Swapping side chains on a minibinder for a bacterial protein

The target is a bacterial large polyvalent protein associated domain-containing protein, or possibly one domain of it: MTVERLKLLITVKTYPIPSAKYDELVCTAGVTEEGSFIRLYPIRFRDLPFSQQYAKYQWIEVDAEKHAGRDSRKESYRPREDTLKIVGEKIGTQNNWAERARYALRKRAPSMEALWEQQKQDRTSLGIIRPREIFDLEIAADSANWNPRFLDAMKQQRLWDDRSATHEPPRKVPWKFHYHFRCDDERCKGNHRMMIEDWEAGALYWRCVDEGATPDKAAQKVRQKFFDQMCAPKIDTHFFVGTVLEHGTWVIIGVFWPEKETLGPLFDGNP

The starting design is a minibinder of 66 residues: MLTPWEKQAKRIALNFDDPRLDEIFDRLKGHPAARDRLSRVLARLVERGIISRAQRRRVLRRVGLI

Modelled complex:
């Protein structure tokens, strides 16, 4: 058994879901200084002391060990939450997200098709891609309620956990959001449809509902932000992507959305 | 205050490690006129104290001028 001290820049947090095994599951992902991806789970994020509640684009250090047994994915680590330390301030978006891009984009994959091939070779399960074209963010209805079995199992686990959690179960968003896009890859059939599981999409939804929006209007506000703004023509949109362990399905776990770099003045030929 | 050329040159120099710039650097390797122009603009930015001599040198090295 090997415990490693990991340092990673957080790029992704998934929306919390009830978990029979882990009470409440938030998957956290990030990149090392060298650009390699790391997935950390389980993390009971809402139960962490405030001094340990990291934001996206903060560096953290944490002791962790490679997951064993059923998770053979290349990047998966089990963190020791009590060793987690935030090591610095959140990296901002100055200079068109340059400092974020320095790390997050270092090992950018060319396409989903390339990531699928890499997965076959070495069980790669995280990446970041730049789609060729993003057509839509589809809003699809979903159940308003968690599966009762998951809620019951979570309540039973809390009875035995010596770190008693006092939070209510996370609120379930009654919508699924799917990006429709294509990659710049000759193997791409132009029909990628991938669900987004970003903490910020769920948080935006519920903030809108708490401010009085109907569920339909709140879903439209999520689309307004995550498609109309984040995928606007002037935006150089990238998707952080990863697999769901249970099914191996690739999902979008975050959006990286700086403005497009301009090349015109430098190469225009007429000084 | 800065011309469009100077703004782009400054962005390149200050954000050298941004992987999005690799495409620009690779195109510059194949475009001698643009590369020489970039070198002269960067020299002016050094003279004005907007970027350092080291920042200019690493760009020139990356595009194959030195």
């Amino acid at each position: 058994m090997t415990v490693e001290r990991l340092k990673l820049l957080i790029t992704v947090k998934t929306y919390p879901i009830p978990s029979a095994k882990y009470d409440e599951l938030v998957c956290t992902a990030g990149v090392t200084e060298e650009g390699s991806f790391i997935r950390l789970y389980p993390i009971r994020f809402r139960d962490l002391p405030f001094s340990q509640q990291y934001a996206k684009y903060q560096w953290i250090e944490v002791d962790a060990e490679k997951h064993a047994g059923r998770d053979s994915r290349k990047e998966s680590y089990r963190p020791r939450e009590d060793t987690l330390k935030i090591v610095g301030e959140k990296i901002g978006t100055q200079n068109n997200w340059a400092e974020r891009a320095r790390y997050a984009l270092r090992k950018r994959a060319p396409s989903m098709e390339a990531l699928w091939e890499q997965q076959k070779q070495d069980r790669t399960s995280l990446g970041i891609i730049r789609p060729r074209e993003i057509f839509d963010l589809e809003i699809a209805a979903d159940s308003a309620n968690w599966n009762p079995r998951f809620l019951d199992a979570m309540k039973q686990q809390r009875l035995w956990d010596d770190r008693s959690a006092t939070h209510e179960p996370p609120r379930k968003v009654p919508w699924k959001f799917h990006y429709h896009f294509r990659c710049d890859d000759e193997r791409c059939k132009g029909n990628h449809r991938m669900m987004i599981e970003d903490w910020e999409a769920g948080a935006l939804y519920w903030r809108c509902v708490d401010e009085g929006a109907t569920p339909d209007k709140a879903a439209q506000k999520v689309r307004q932000k995550f498609f109309d703004q984040m995928c606007a023509p002037k935006i150089d949109t990238h998707f952080f992507v990863g697999t769901v362990l249970e099914h191996g399905t690739w999902v979008i776990i975050g959006v990286f959305w700086p403005e497009k770099e301009t090349l015109g003045p430098l190469f225009d030929g007429n000084p | 205050m800065l011309t469009p050329w100077e703004k782009q040159a400054k962005r390149i120099a200050l954000n050298f490690d941004d992987p999005r710039l690799d495409e620009i650097f690779d195109r510059l390797k194949g475009h001698p006129a643009a590369r020489d122009r970039l070198s002269r603009v960067l020299a002016r930015l050094v003279e004005r104290g907007i970027i350092s001599r080291a920042q200019r040198r690493r760009v020139l090295r990356r595009v194959g001028l030195i």

The site combines a helical stretch of the target, including A98, R102 and L105, with its C-terminal tail, where acidic E261 precedes the hydrophobic L263, P265, L266 and F267. All structures and binding outcomes here come from computation, and none was measured. Each candidate is built from the current lead, initially the starting design, and compared with it. Swaps always refer to binder residues.

Q: What does the loop swap D17S do?

A: Predicted binding is about the same, and the starting design remains the current lead. Binder D17 forms a salt bridge with target R102, which neutral serine cannot do. The bridge may be dispensable, though the candidate's position on the target is uncertain.

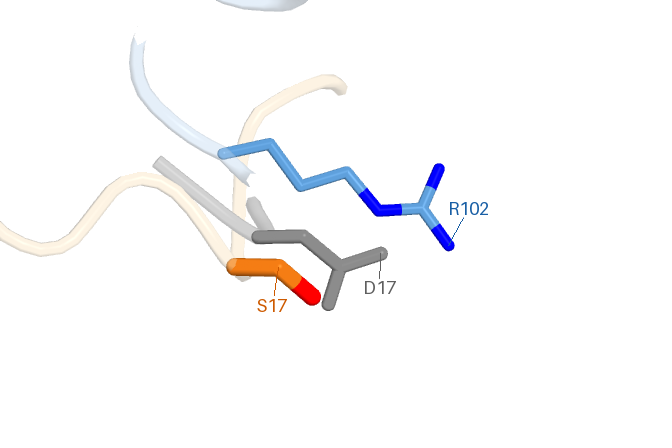
D17S beside target R102, with the old side chain in gray, the new one in orange and the target's residues in blue. Only one of the repeated predictions is pictured each time, with dashes for its possible hydrogen bonds; a bond that most other predictions lack is treated as absent in the text.

Q: How does D18F + R20I + R37Q fare, spanning that loop and helices 2 and 3?

A: It underperforms in silico and is dropped. Binder D18 sits near the like charge of target E261, while binder R37 only grazes the tail. Binder R20 pairs with target E261, hydrogen bonds to the target's N96 backbone and rests against its L105 and P258. Isoleucine can make neither polar link, a plausible cost, but the swaps come together and give no reliable structure.

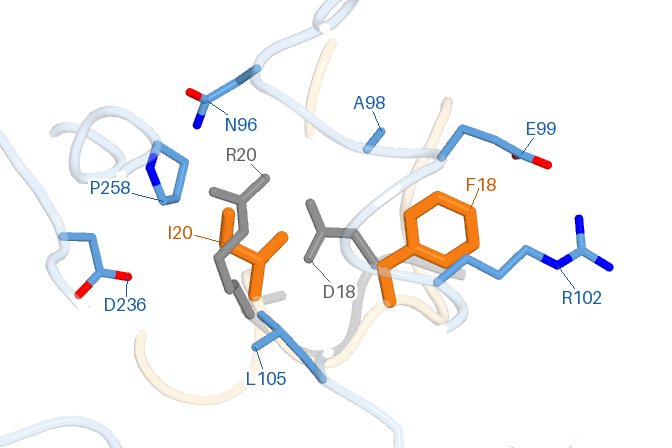
R20I and D18F with target residues including N96, A98, R102 and L105.

Q: What about I12K + N15H + L28F, in helices 1 and 2?

A: The combination is predicted to weaken binding and is set aside. In the current lead, binder I12 brushes target L266, binder N15 meets target A98, and binder L28 lies against target F267. Added charge or bulk might disturb these contacts, but the new arrangement is too uncertain to tell.

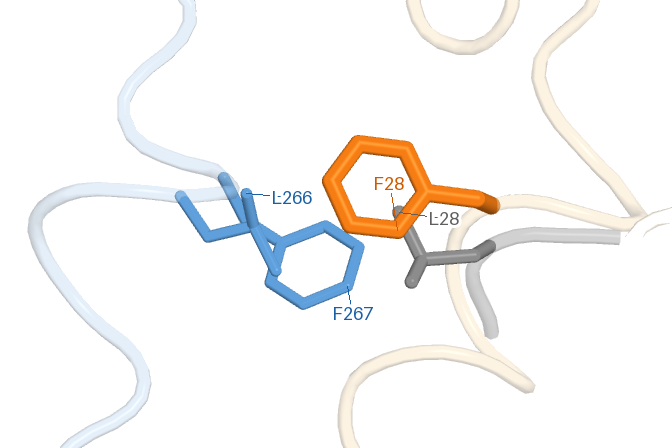
L28F, overlaid on the earlier design's pose, near target L266 and F267.

Q: What follows from R11F + R20N + A34E, one swap in each of helices 1, 2 and 3?

A: The prediction hardly moves, so the current lead stays. The swaps remove both binder arginines that pair with target E261 and put an acid where binder A34 meets target F267. All of that looks costly, and without a dependable model of the complex, the contacts do not explain the tie.

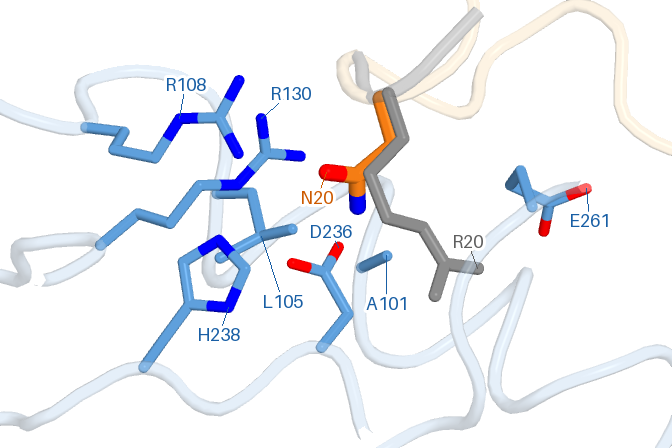
R20N, overlaid on the earlier design's pose, with target residues including A101, L105 and E261.

Q: And R20N by itself?

A: This candidate is predicted to bind worse and is not kept. Its placement is unresolved, but short, neutral asparagine probably cannot replace arginine's links to target N96 and E261. The previous tie suggests that the cost depends on what else changes.

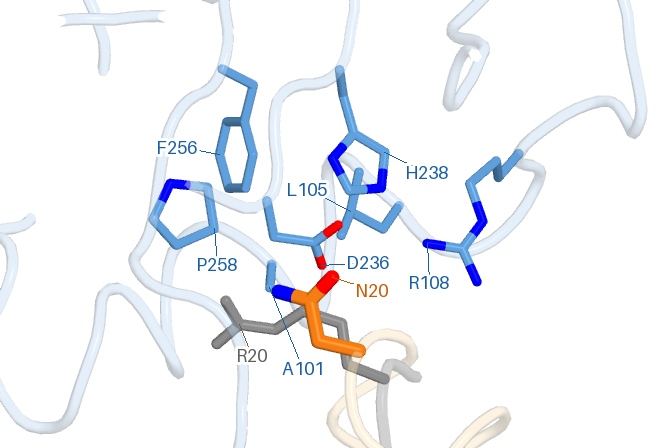
R20N with target residues including A101, L105 and P258.

Q: What happens with P19S, at the start of helix 2?

A: It performs on a par with the current lead in silico and is not adopted. Proline's nonpolar contact with target L105 gives way to a hydrogen bond from serine to that residue's backbone. Elsewhere, binder P4 reaches target P271, binder N15 leaves target A98, and binder D18 no longer lies close to target E261. These gains and losses may cancel.

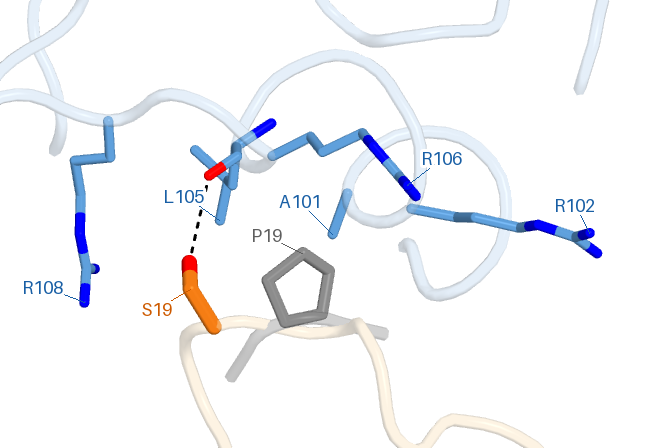
P19S with target A101, R102, L105, R106 and R108.

Q: Farther along helix 2, what does R27F do?

A: The swap is predicted to destabilize the complex, so arginine stays. Binder R27 lies against target F267, a reminder that arginine offers a long hydrocarbon stem as well as a charge. A rigid ring may fit that spot less well, although no trustworthy arrangement emerges to show it.

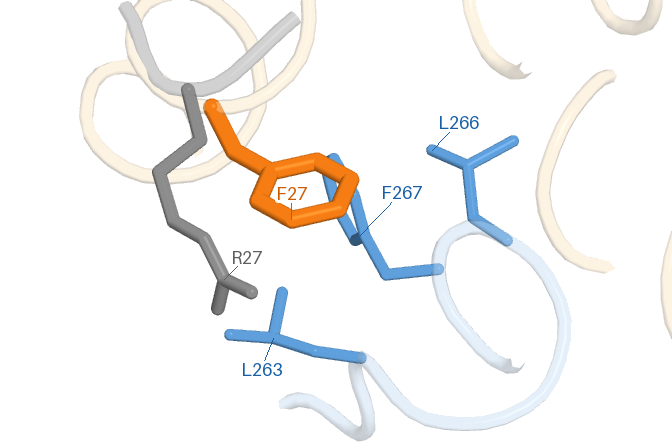
R27F, overlaid on the earlier design's pose, near target L263, L266 and F267.

Q: Back at the start of that helix, how does P19A compare?

A: Computed binding is essentially level, and proline is retained. The smaller alanine only skims target L105 and R108. Binder W5 gains a hydrogen bond to the backbone of target N270, while binder N15 loses touch with target A98. As with serine, the proline ring appears replaceable by something small and neutral.

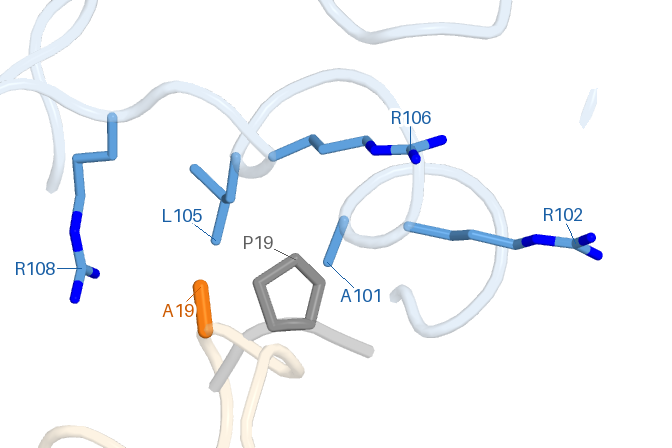
P19A with target A101, R102, L105, R106 and R108.

Q: What comes of Q8K + R11Y + A34V, in helices 1 and 3?

A: Weaker binding is predicted, and the current lead holds. Binder Q8 hydrogen bonds to the target backbone at T262 and L266, and binder R11 pairs with target E261. Lysine lacks glutamine's amide, tyrosine lacks arginine's charge, and valine adds bulk beside target F267. Any of these could matter, since the candidate cannot be placed with confidence.

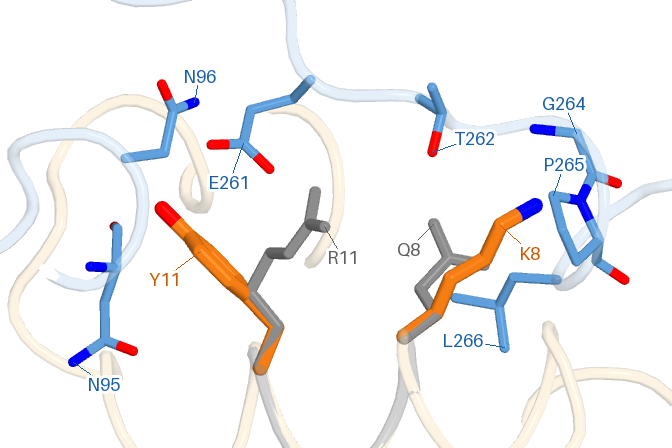
Q8K and R11Y, overlaid on the earlier design's pose, with target residues including E261, T262 and L266.

Q: How does R20V fare in helix 2?

A: It underperforms in silico and is discarded. Valine is hydrophobic, but it is short and cannot reproduce arginine's salt bridge to target E261 or its hydrogen bond to target N96. That loss is a likely cause, inferred without a settled structure.

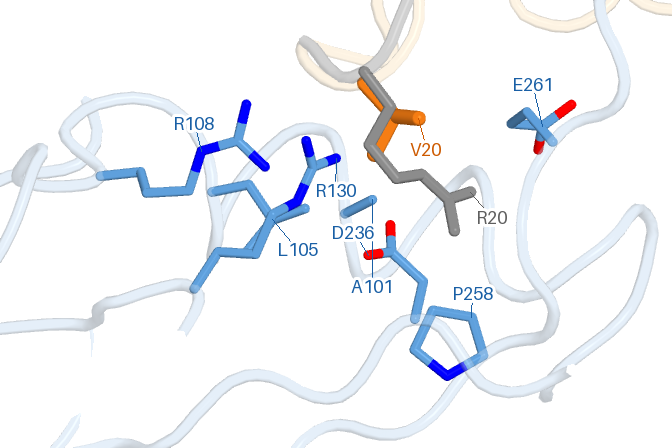
R20V, overlaid on the earlier design's pose, with target residues including L105, P258 and E261.

Q: What about its neighbour, with P19E?

A: Glutamate is predicted to weaken binding, so proline stays. Binder P19 leans on target L105, and a larger, charged side chain may suit that spot less well than serine or alanine does. Nearby target arginines apparently do not compensate, though where the glutamate would sit is unclear.

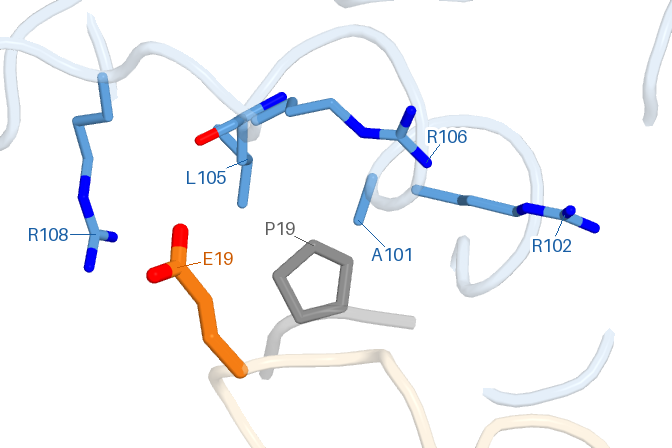
P19E with target A101, R102, L105, R106 and R108.

Q: What does N15T do in helix 1?

A: It is predicted to strengthen binding greatly, and this candidate becomes the current lead. Asparagine touches target A98, whereas threonine nestles against both target N95 and A98. Its compact, branched side chain carries a methyl group and probably fits this surface more closely.

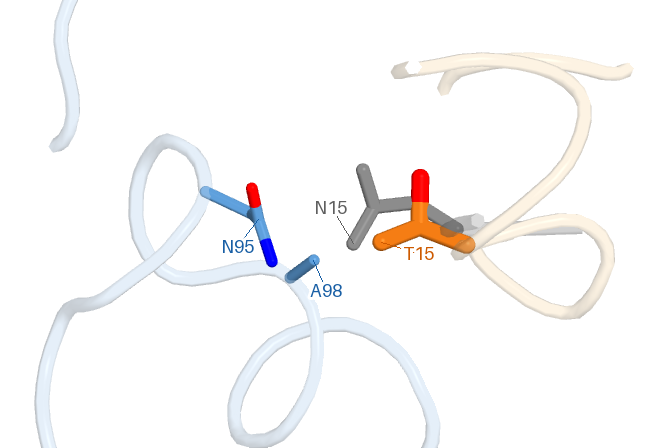
N15T with target N95 and A98.

Q: With binder T15 in place, what is the effect of R20K?

A: The candidate is predicted to bind worse and is passed over. Lysine keeps arginine's links to target N96 and E261 and extends its contacts to target A101. Among other shifts, binder E23 gains a salt bridge with target R130, while binder Q8 stops resting on target L266. The contacts do not readily explain the decline, and a busier interface need not be a better one.

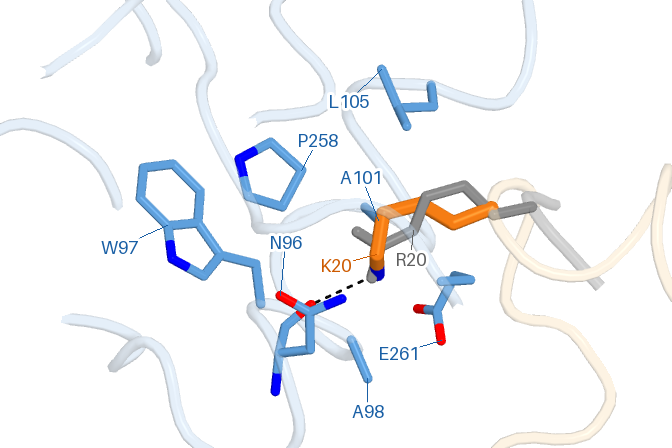
R20K with target residues including N96, A101, L105, P258 and E261.

Q: How does T15D + D18T + H31Y fare, changing helix 1 and two loops?

A: It is predicted to destabilize the complex severely and is abandoned. Aspartate puts a charge where binder T15 fits against target N95 and A98. Binder D18, which now also touches target A98, and binder H31, beside target F267, change too. Losing T15 is a natural suspect, but no swap is isolated and the bound arrangement is uncertain.

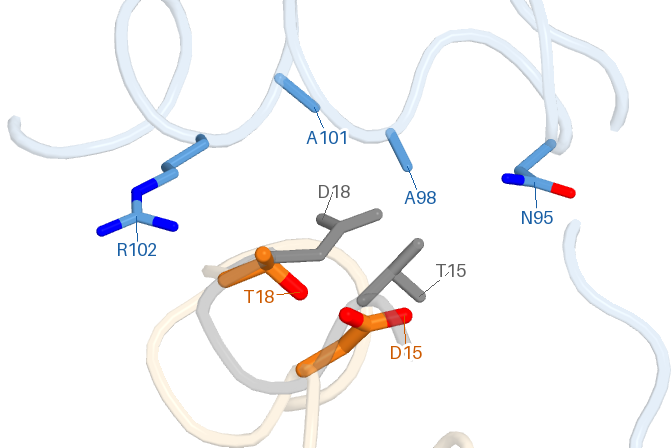
D18T and T15D with target N95, A98, A101 and R102.

Q: What results from W5Y + D17E + R20K, across helix 1, the following loop and helix 2?

A: This candidate outperforms the current lead in silico and replaces it. Binder Y5 keeps tryptophan's contacts with target P265 and L266 and adds target P271. Binder E17 preserves the salt bridge with target R102, binder K20 makes the same contacts as in the lone swap, and binder R11 gains a hydrogen bond to the backbone of target N95. Because R20K alone underperforms, the gain presumably comes from one or both of its partners, or from the combination.

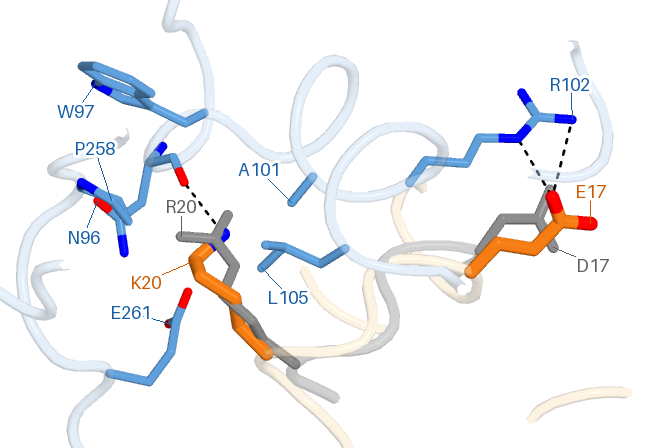
R20K and D17E with target residues including N96, R102, L105 and E261.

Q: What does R11Q do in helix 1?

A: Binding is predicted to weaken, so arginine is kept. Binder R11 lies along target N95, hydrogen bonds to its backbone and pairs with target E261. Glutamine makes only glancing contact with either residue, which suggests that arginine's reach and charge are useful in this design.

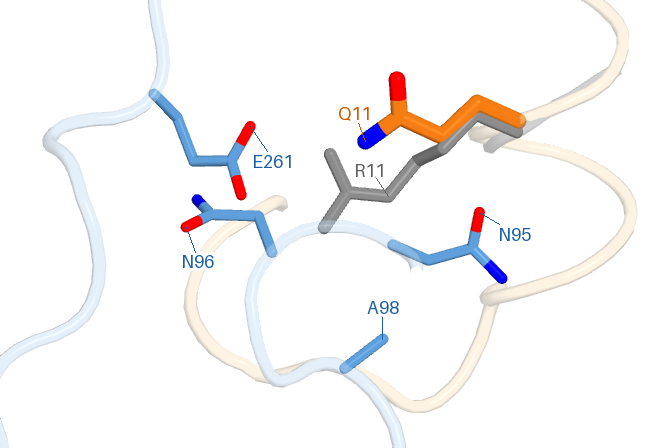
R11Q with target N95, N96, A98 and E261.

Q: How does V41Q fare in helix 3?

A: It is predicted to stabilize the complex and gives the new current lead. Valine has no consistent contact with the target, while the longer glutamine just reaches target L266 and P271. It may help the tail settle against helix 3, but such light contacts do not fully explain the gain.

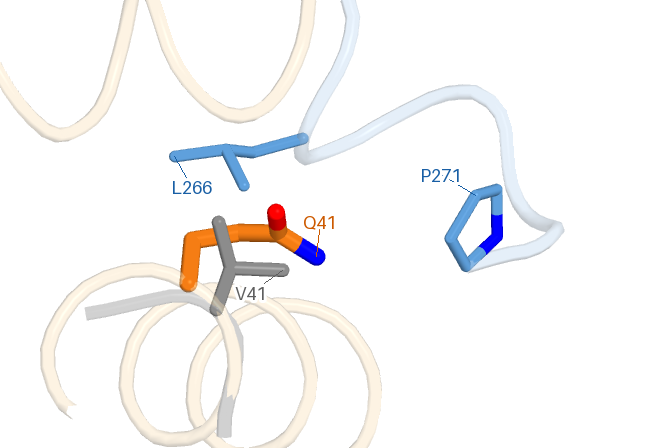
V41Q with target L266 and P271.

The best design overall carries W5Y + N15T + D17E + R20K + V41Q and is predicted to bind far better than the start, with a confidently modelled interface: MLTPYEKQAKRIALTFEDPKLDEIFDRLKGHPAARDRLSRQLARLVERGIISRAQRRRVLRRVGLI

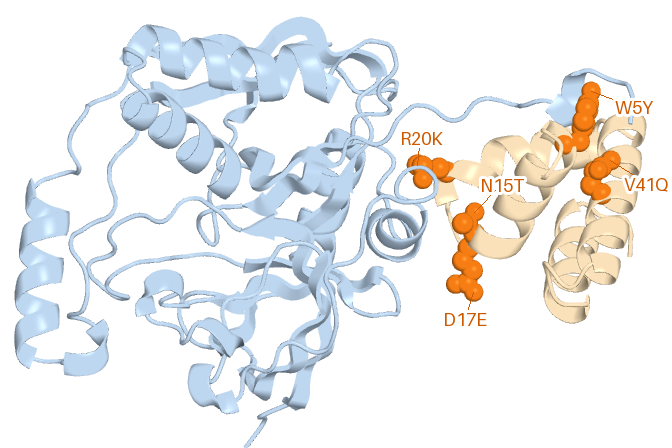
The whole final complex, with the target in pale blue, the binder in pale orange and the side chains that differ from the start as orange spheres.

The predictions favor a binder that holds both parts of the site. Against target N95 and A98, they favor threonine at binder position 15, the largest gain from a single swap. Around target E261, they favor long, positive side chains at binder positions 11 and 20, which also hydrogen bond to the target backbone at N95 and N96. Arginine beats lysine at position 20 in a direct comparison, although lysine serves alongside binder Y5 and E17. An acid at binder position 17 pairs with target R102 but appears optional, and position 19 accepts proline, alanine or serine.

Along the target's tail, the favored design places an aromatic ring at binder position 5 against target P265 and L266, and surrounds target F267 with binder R27, L28, H31 and A34. Binder L38 adds a nonpolar contact with target L266. Binder Y5, Q8, R37 and R40 hydrogen bond to the tail's backbone, and glutamine is preferred to valine at position 41.

As single swaps in the binder, the predictions disfavor asparagine or valine at 20, glutamine at 11, glutamate at 19 and phenylalanine at 27. Histidine or aspartate at 15 also deserves caution, though each appears only within a combination that underperforms in silico.